Tuning a minibinder against an AsnC family regulator

The target is an AsnC family transcriptional regulator from Actinomycetes, possibly just one domain of it: MAEALGIAPSTCLERVRALRQRGILTGFHADVDLAAIGRGLQAMIAVRVRPPTRSVIEAFRDFVERMPEVVSVFVLTGPDDFLIHVAVRDTDHLHAVVLDKLTKRPELADVRTSIVFDHRRKRVVRPS

The starting design is a minibinder of 89 residues: SNDPGYKYVVLVDENGNEKTIKGASAARSINRGIDAARELGDEEALKRLLEIKARVEAQSGKERVKLSARDFMFAHNVFVKLAKAKAAQ

This is the structural model for those sequences.
């Protein structure tokens, strides 16, 4: 990172620490090749809960965050309350996650699954 | 059985993106959807799933069979519909 920006390593580290102290930089992550760790199938699971109260939404979000198959969770406004990004081994594993962990929950009103064919994330985000 | 005459199914979306899955896994998903449609008494879903199965089987003899991603996910979503209905009991 420092070499790409033309900054000495110690100065880069100081600027990163300042961004963290200001709450602008919240963490560090590595990109993982999901196929290399045996999770080559990605899916997006749209969920609507009932009732959509704060307590139900918070409890469901906490449950989903603990699932080992989950990569990220989005809490939404609109017809769905959650989008859940999962990485699984194959379609049989996807069925098991949806059936055993999601559809058995009494608060789930609707579940709709889509296979992710392509996921691209920008590595550089600039302030507007 | 869940042993189809093809090794792989290539799922294709509307933009031409492809994802290859094992033929046996695809066959299981389609058959689970059919069984679920029957148990739900959803005749329209059953008719559509039987047509999907027929289109896949008409390609028998090929190692790689094409199936639209939408049709495959329809089978999955019918199965999910049954699982939700049972959970509400």

The site spans a helical stretch of the target, including Thr91, Asp92, His95, Val98, Leu99 and Thr103, and a strand running from Ala109 through Ile115 toward Phe117. The binder lays its third helix across this surface, reaches Asp92 with its first helix, and meets Phe117 with its first two strands.

All the structures and binding outcomes here come from computation, and none from measurement. Each variant is built on the best design so far, the incumbent, and compared with it. Mutations are always in the binder, while residues numbered 90 and above always belong to the target.

We begin in the third helix with Phe79Gln and Ala83Met. Phe79 lies against the target's His95 and Leu99, and Ala83 against Thr103. Predicted binding is stronger, and this variant becomes the incumbent. Gln79 keeps only the Leu99 contact, while Met83 extends to Lys104 as well as Thr103. The longer methionine may fill space that alanine leaves empty, though the two mutations share the credit.

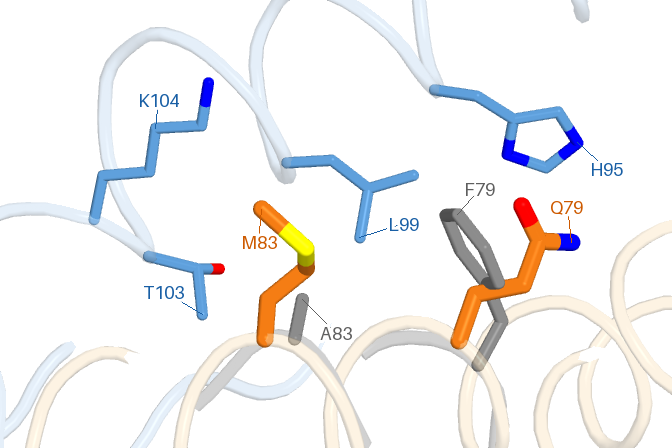
Ala83Met and Phe79Gln near the target's His95, Leu99, Thr103 and Lys104, with old side chains gray, new ones orange and target residues blue. Only one of the repeated predictions is pictured each time, with dashes for its possible hydrogen bonds; only those that persist from model to model count as bonds in the text.

Next come Leu11Ile, Lys19Thr and Phe72Lys. Leu11 grazes Ile115 and Phe117. Lys19 hydrogen-bonds to the backbone of the target's Gly40 and touches its Leu41 and Phe117, while Phe72 rests on Thr91, His95 and Ile115. Predicted binding is far weaker. No reliable pose emerges, so there are no new contacts to inspect, but putting a charge where an aromatic ring was packed is a plausible cost.

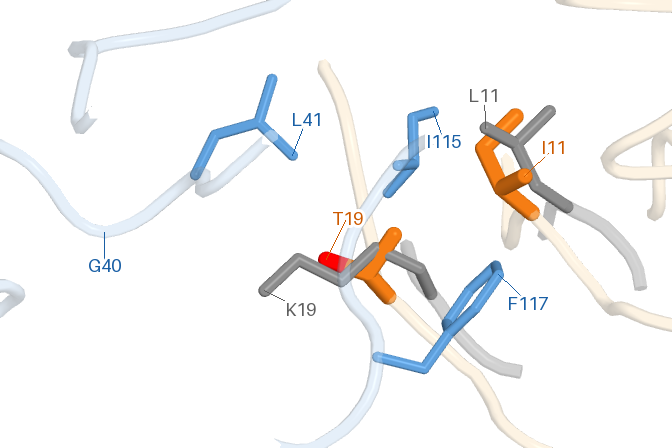
Lys19Thr and Leu11Ile with the target's Gly40, Leu41, Ile115 and Phe117.

Asp13Asn and Ile21Met alter the binder's strands, where Asp13 touches Phe117 and Ile21 touches Thr91. The result is weaker predicted binding. Both replacements keep their partners, so the contacts offer no explanation. Isoleucine's branched side chain may simply suit a strand better than methionine does.

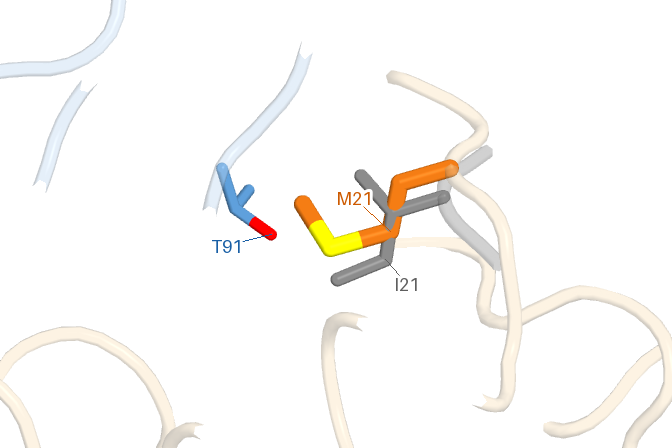
Ile21Met beside the target's Thr91.

Now take Lys19Glu, Phe72Tyr and Ala87Val. Lys19 still bonds to the target's Gly40, Phe72 sits on Thr91, His95 and Ile115, and Ala87 touches Lys104. This variant is predicted to bind more weakly. Tyr72 adds hydrogen bonds to Thr91 and His95, and Val87 reaches Pro106, while Glu19 loses the Gly40 bond. The charge reversal or the cost of burying a hydroxyl may outweigh those gains.

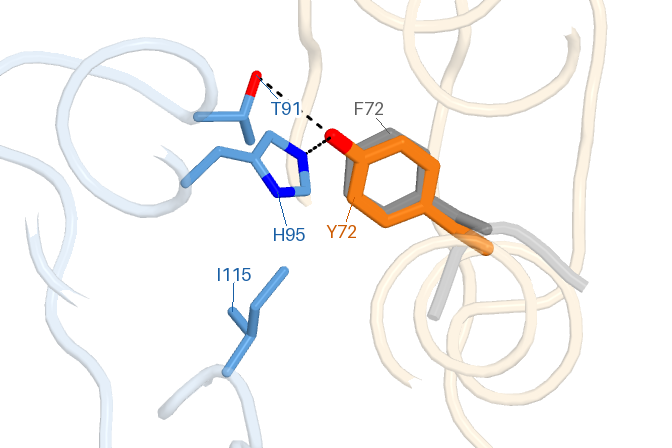
Phe72Tyr among the target's Thr91, His95 and Ile115.

Ser25Asp is paired with Lys84Arg. Ser25 hydrogen-bonds to Asp92, while Lys84 touches Thr103, bonds to the Ala109 backbone and forms a salt bridge with Asp110. Predicted binding becomes much weaker. Arg84 preserves both polar interactions, though it leaves Thr103. Asp25 brings a negative charge close to Asp90 and Asp92, and that repulsion is the likelier cause.

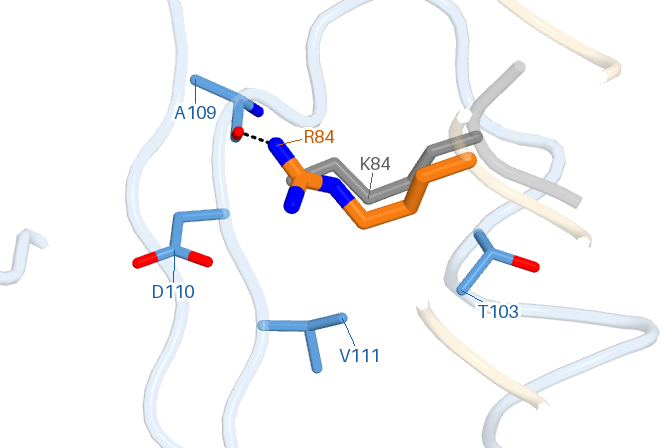
Lys84Arg with the target's Thr103, Ala109, Asp110 and Val111.

The next variant carries Lys19Gln, Gln79Glu and Lys84Phe. Lys19 has its bond to the target's Gly40, Gln79 touches Leu99, and Lys84 holds Ala109 and Asp110. Predicted binding is stronger, and all three mutations pass into the incumbent. Glu79 gains a hydrogen bond to His95, and Phe84 spreads over Thr103 and the stretch from Leu108 to Val111. Gln19 stays on the target's Leu41 and Phe117. Evidently the Gly40 bond and the Asp110 salt bridge can be given up, at least in this combination.

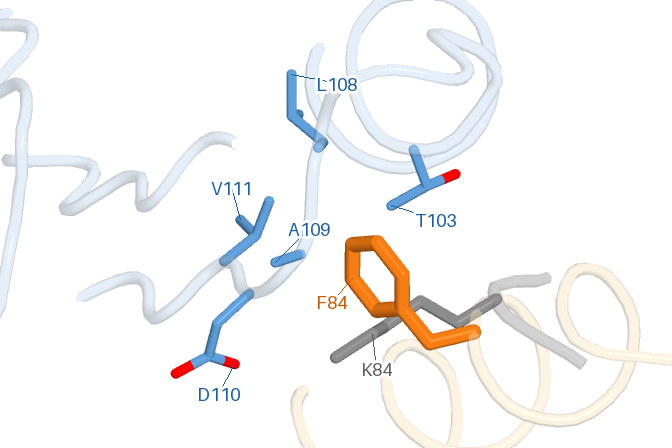
Lys84Phe against the target's Thr103, Leu108, Ala109, Asp110 and Val111.

From there we try Leu11Ile, Arg32His and Val80Ile. Leu11 is at the fringe of the interface, Arg32 in this incumbent hydrogen-bonds to His95, and Val80 touches Val111. Binding is predicted to be far weaker. Ile11 settles on Phe117 and Ile80 adds Val98, but His32 hardly reaches His95, and the binder's Met83 and Phe84 lose Leu99 and Thr103 respectively. The lost hydrogen bond and extra bulk at position 80 could both contribute.

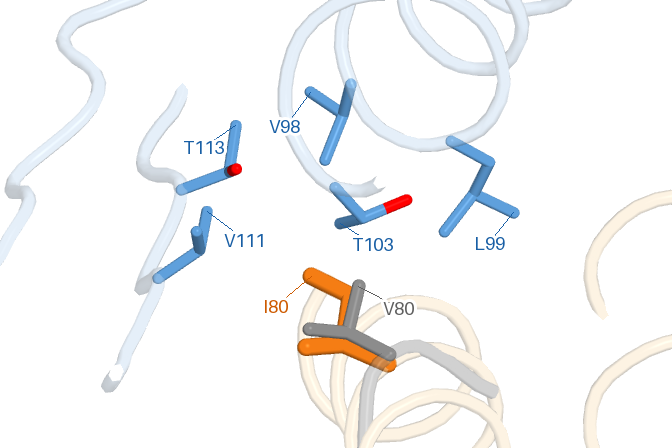
Val80Ile amid the target's Val98, Leu99, Thr103, Val111 and Thr113.

Phe72His, Val80Met and Met83Phe all lie along the third helix. Phe72 covers Thr91 and Ile115, Val80 meets Val111, and Met83 spans Leu99 and Thr103. Here predicted binding is much weaker. Met80 gains Val98 and Leu99, but His72 loses Ile115 and Phe83 loses Leu99. Neighboring binder residues also shed contacts, suggesting that the larger side chains disturb the seating of the helix.

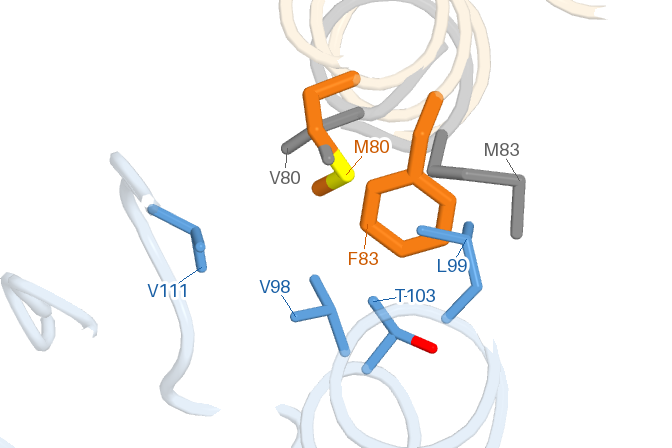
Val80Met and Met83Phe facing the target's Val98, Leu99, Thr103 and Val111.

Consider Glu79Gln with Ala88Ser. Glu79 bonds to His95 and leans on Leu99, whereas Ala88 has no lasting partner. Predicted binding weakens. Gln79 retains only Leu99, and the binder's Arg32 also leaves His95, with its Ser29 bonding there instead. Since Ser88 makes no steady contact either, the likely lesson is that a carboxylate at 79 helps organize the interactions around His95.

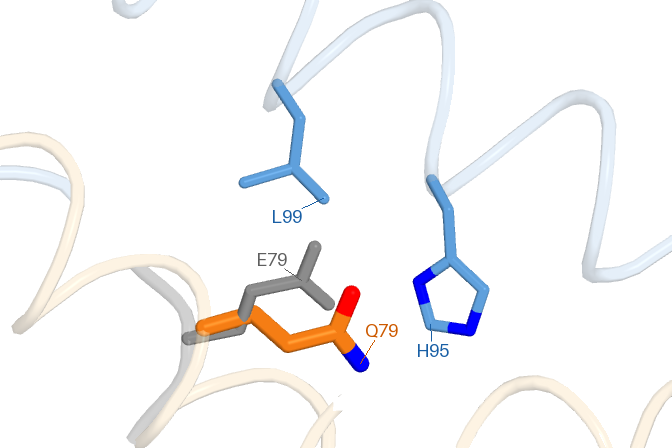
Glu79Gln next to the target's His95 and Leu99.

Ile21Ala and Phe72Val change two residues that both touch Thr91, with Phe72 also touching Ile115. Much weaker predicted binding follows. Ala21 falls out of contact, Val72 only brushes Thr91, and the binder's Ser25 slips from its bond with Asp92. Shrinking both side chains probably leaves a hollow where there was close hydrophobic packing.

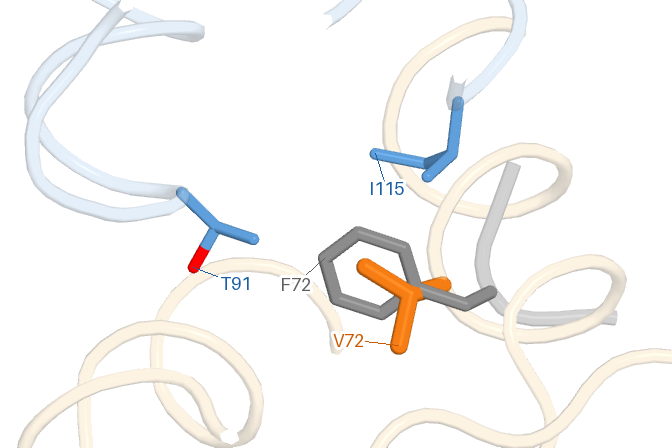
Phe72Val with the target's Thr91 and Ile115.

Then we have Asp13Ala, Arg28Met and Ala69Thr. Asp13 and Ala69 both touch Phe117, and Arg28 forms a salt bridge with Asp92. The prediction is for far weaker binding. Ala13 and Thr69 remain on Phe117, and Thr69 adds Ile115, but Met28 finds no stable partner. The missing salt bridge is the clearest suspect, although crowding at position 69 is possible too.

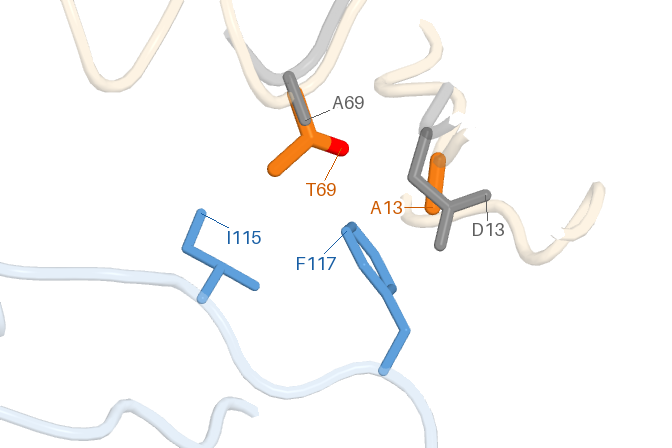
Ala69Thr and Asp13Ala near the target's Ile115 and Phe117.

Ser25Tyr arrives with Asn77Thr. Ser25 has its hydrogen bond to Asp92, and Asn77 lightly touches Arg112 and Thr113. Predicted binding turns out much weaker. Tyr25 bonds to Asp90 instead, and Thr77 loses touch with the target. The ring may be too large for serine's place, and threonine is also a relatively poor helix former.

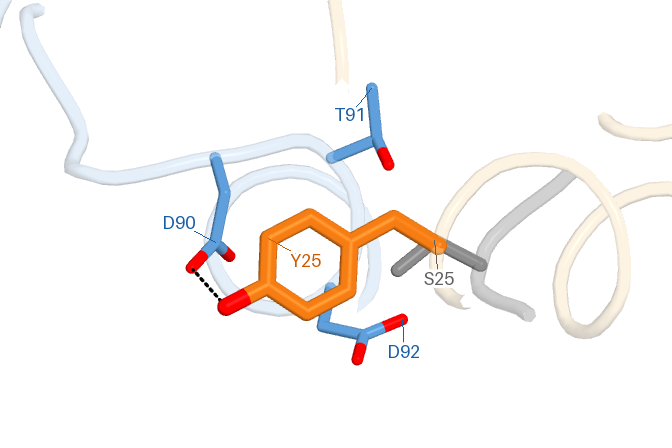
Ser25Tyr beside the target's Asp90, Thr91 and Asp92.

Another variant combines Leu11Ala, Asn17Phe and Phe84Met. Leu11 skims Ile115 and Phe117, Asn17 touches Phe117, and Phe84 covers Thr103 and Leu108 through Val111. Its predicted binding is weaker. Ala11 remains marginal and Phe17 adds Asp118, while Met84 loses Asp110 and Val111. The binder's Ser25 also rearranges its bonds, so the cause is hard to locate.

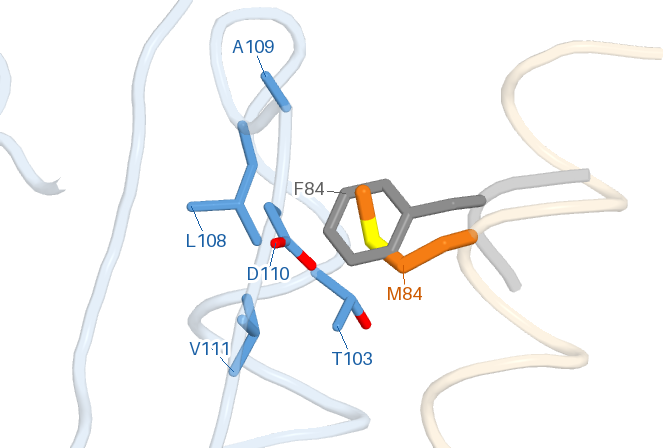
Phe84Met with the target's Thr103 and Leu108 through Val111.

What about Val80Thr and Phe84Pro? Val80 sits on Val111, with Phe84 covering its broad patch one helical turn away. Predicted binding is essentially unchanged, and the incumbent stays. Thr80, similar in shape to valine, touches Val98, Leu99 and Val111, while Pro84 only grazes Leu108 and Ala109. Gains at 80 may offset losses at 84, or the ring may matter less than its contacts suggest. Proline is perhaps tolerated because the helix ends soon afterward.

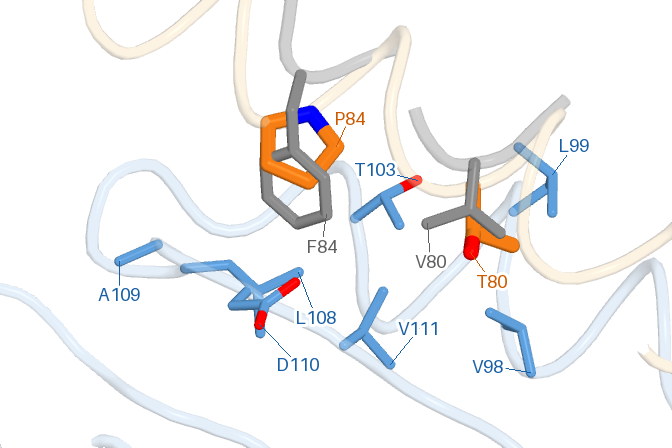
Phe84Pro and Val80Thr with the target's Val98, Leu99, Thr103 and Leu108 through Val111.

Ser25Thr and Phe84Asn revisit the serine bonded to Asp92 and the ring lying between Thr103 and Val111. This time predicted binding is weaker. Thr25 keeps the bond, but the binder's Ile21 comes off Thr91. Asn84 touches only Val111, bonding to its backbone. Reduced packing alone is an unconvincing reason, given the proline result, so the extra methyl at 25 or the polar amide at 84 may be involved.

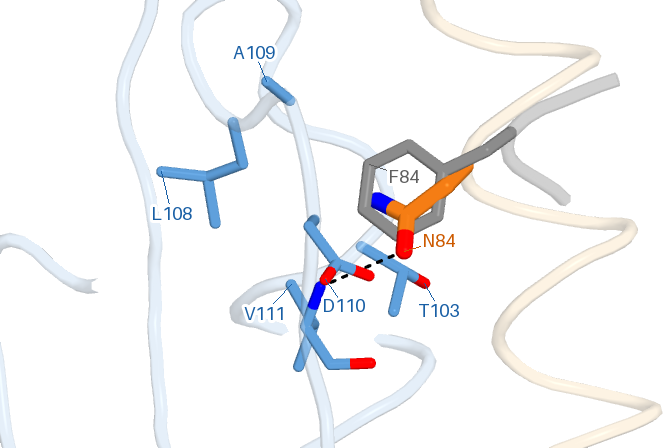
Phe84Asn near the target's Thr103 and Leu108 through Val111.

Arg32Trp and Phe84Trp replace the arginine bonded to His95 and that same phenylalanine. The pair gives far weaker predicted binding. Trp84 touches the same residues as Phe84, while Trp32 rests on His95 without a hydrogen bond. As with histidine at 32, losing arginine's long polar reach is a reasonable explanation, though the bulk of either tryptophan could also hurt.

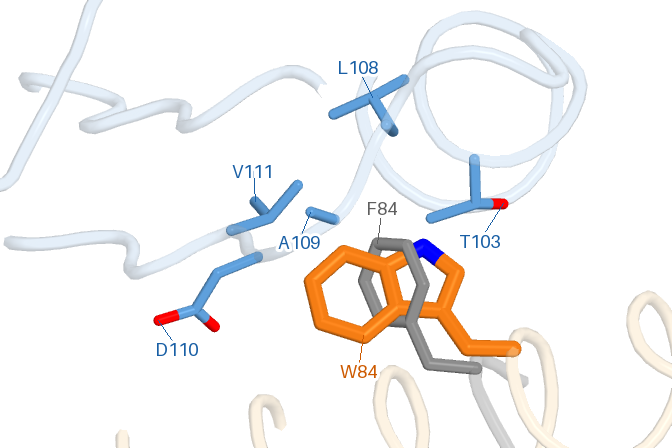
Phe84Trp over the target's Thr103 and Leu108 through Val111.

We turn to Arg28Lys, Lys81Arg and Phe84Leu. Arg28 pairs with Asp92, Lys81 has no steady partner, and Phe84 still covers Thr103 and Leu108 through Val111. Predicted binding is stronger, making this the new incumbent. Lys28 preserves the salt bridge, and Arg81 remains out of contact. Leu84 takes a smaller footprint on Thr103, Asp110 and Val111, and the binder's Val80 gains Leu99. Leucine may let the helix seat more snugly, but no variant separates these mutations.

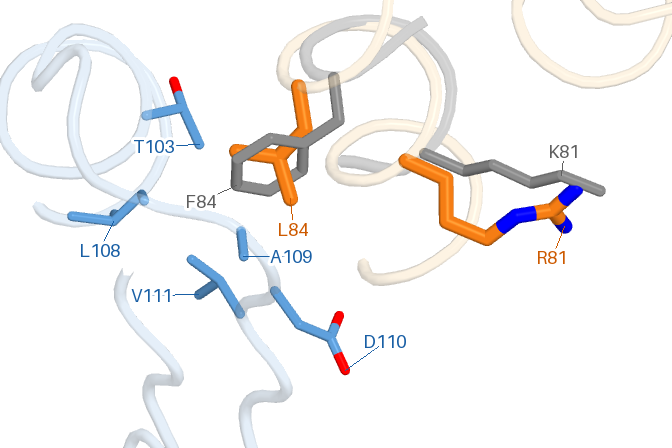
Phe84Leu and Lys81Arg with the target's Thr103 and Leu108 through Val111.

Now come Lys28Asn, Glu79Asn and Met83Leu. Lys28 pairs with Asp92, Glu79 bonds to His95, and Met83 lies on Leu99 and Thr103. Predicted binding is far weaker. Leu83 keeps both partners, but Asn28 loses the target and Asn79 only skims Leu99. The binder's His76 also loses its bond to Thr113. The short, neutral asparagines probably cannot replace the two charged side chains.

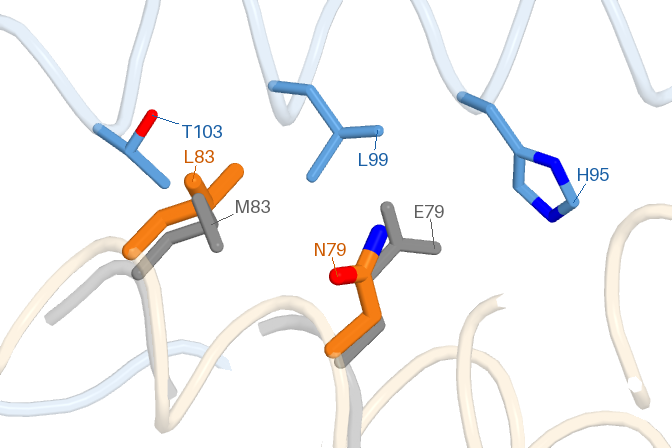
Met83Leu and Glu79Asn near the target's His95, Leu99 and Thr103.

The best design overall is therefore the variant that introduced Arg28Lys, Lys81Arg and Phe84Leu. Relative to the start it carries Lys19Gln, Arg28Lys, Phe79Glu, Lys81Arg, Ala83Met and Lys84Leu. Its predicted binding is far stronger, and its interface is modelled with confidence.

Its sequence is: SNDPGYKYVVLVDENGNEQTIKGASAAKSINRGIDAARELGDEEALKRLLEIKARVEAQSGKERVKLSARDFMFAHNVEVRLMLAKAAQ

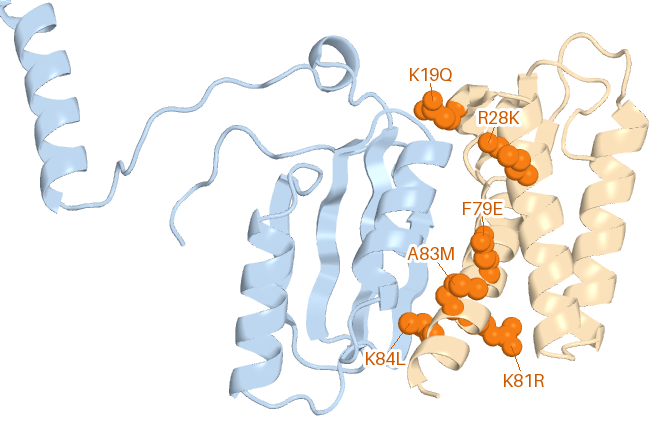
The final complex, with the target pale blue, the binder pale orange and the side chains that differ from the start as orange spheres.

So what does this target want? With the caution that mutations always came in groups, the predictions favor a helix with well-fitted hydrophobic side chains. In the binder, Phe72 and Met73 cover the Ile115 region, and Ile21 joins Phe72 on Thr91. A compact residue at 80 and methionine at 83 face Leu99 and its neighbors. Leucine at 84 accompanies the best result, though that position is more forgiving. The binder's strands and Ala69 surround Phe117, while its His76 and Asn77 bond to Thr113.

Around this packing, the predictions favor specific polar partners. The target's Asp92 is best met by a small serine at 25 and a positive charge at 28, and its His95 by arginine at 32 and glutamate at 79. They disfavor an acid near Asp90 and Asp92, neutral replacements for those charged residues, departures from phenylalanine at 72, and extra bulk at 25 or 80. Added contacts alone are a poor guide to stronger predicted binding.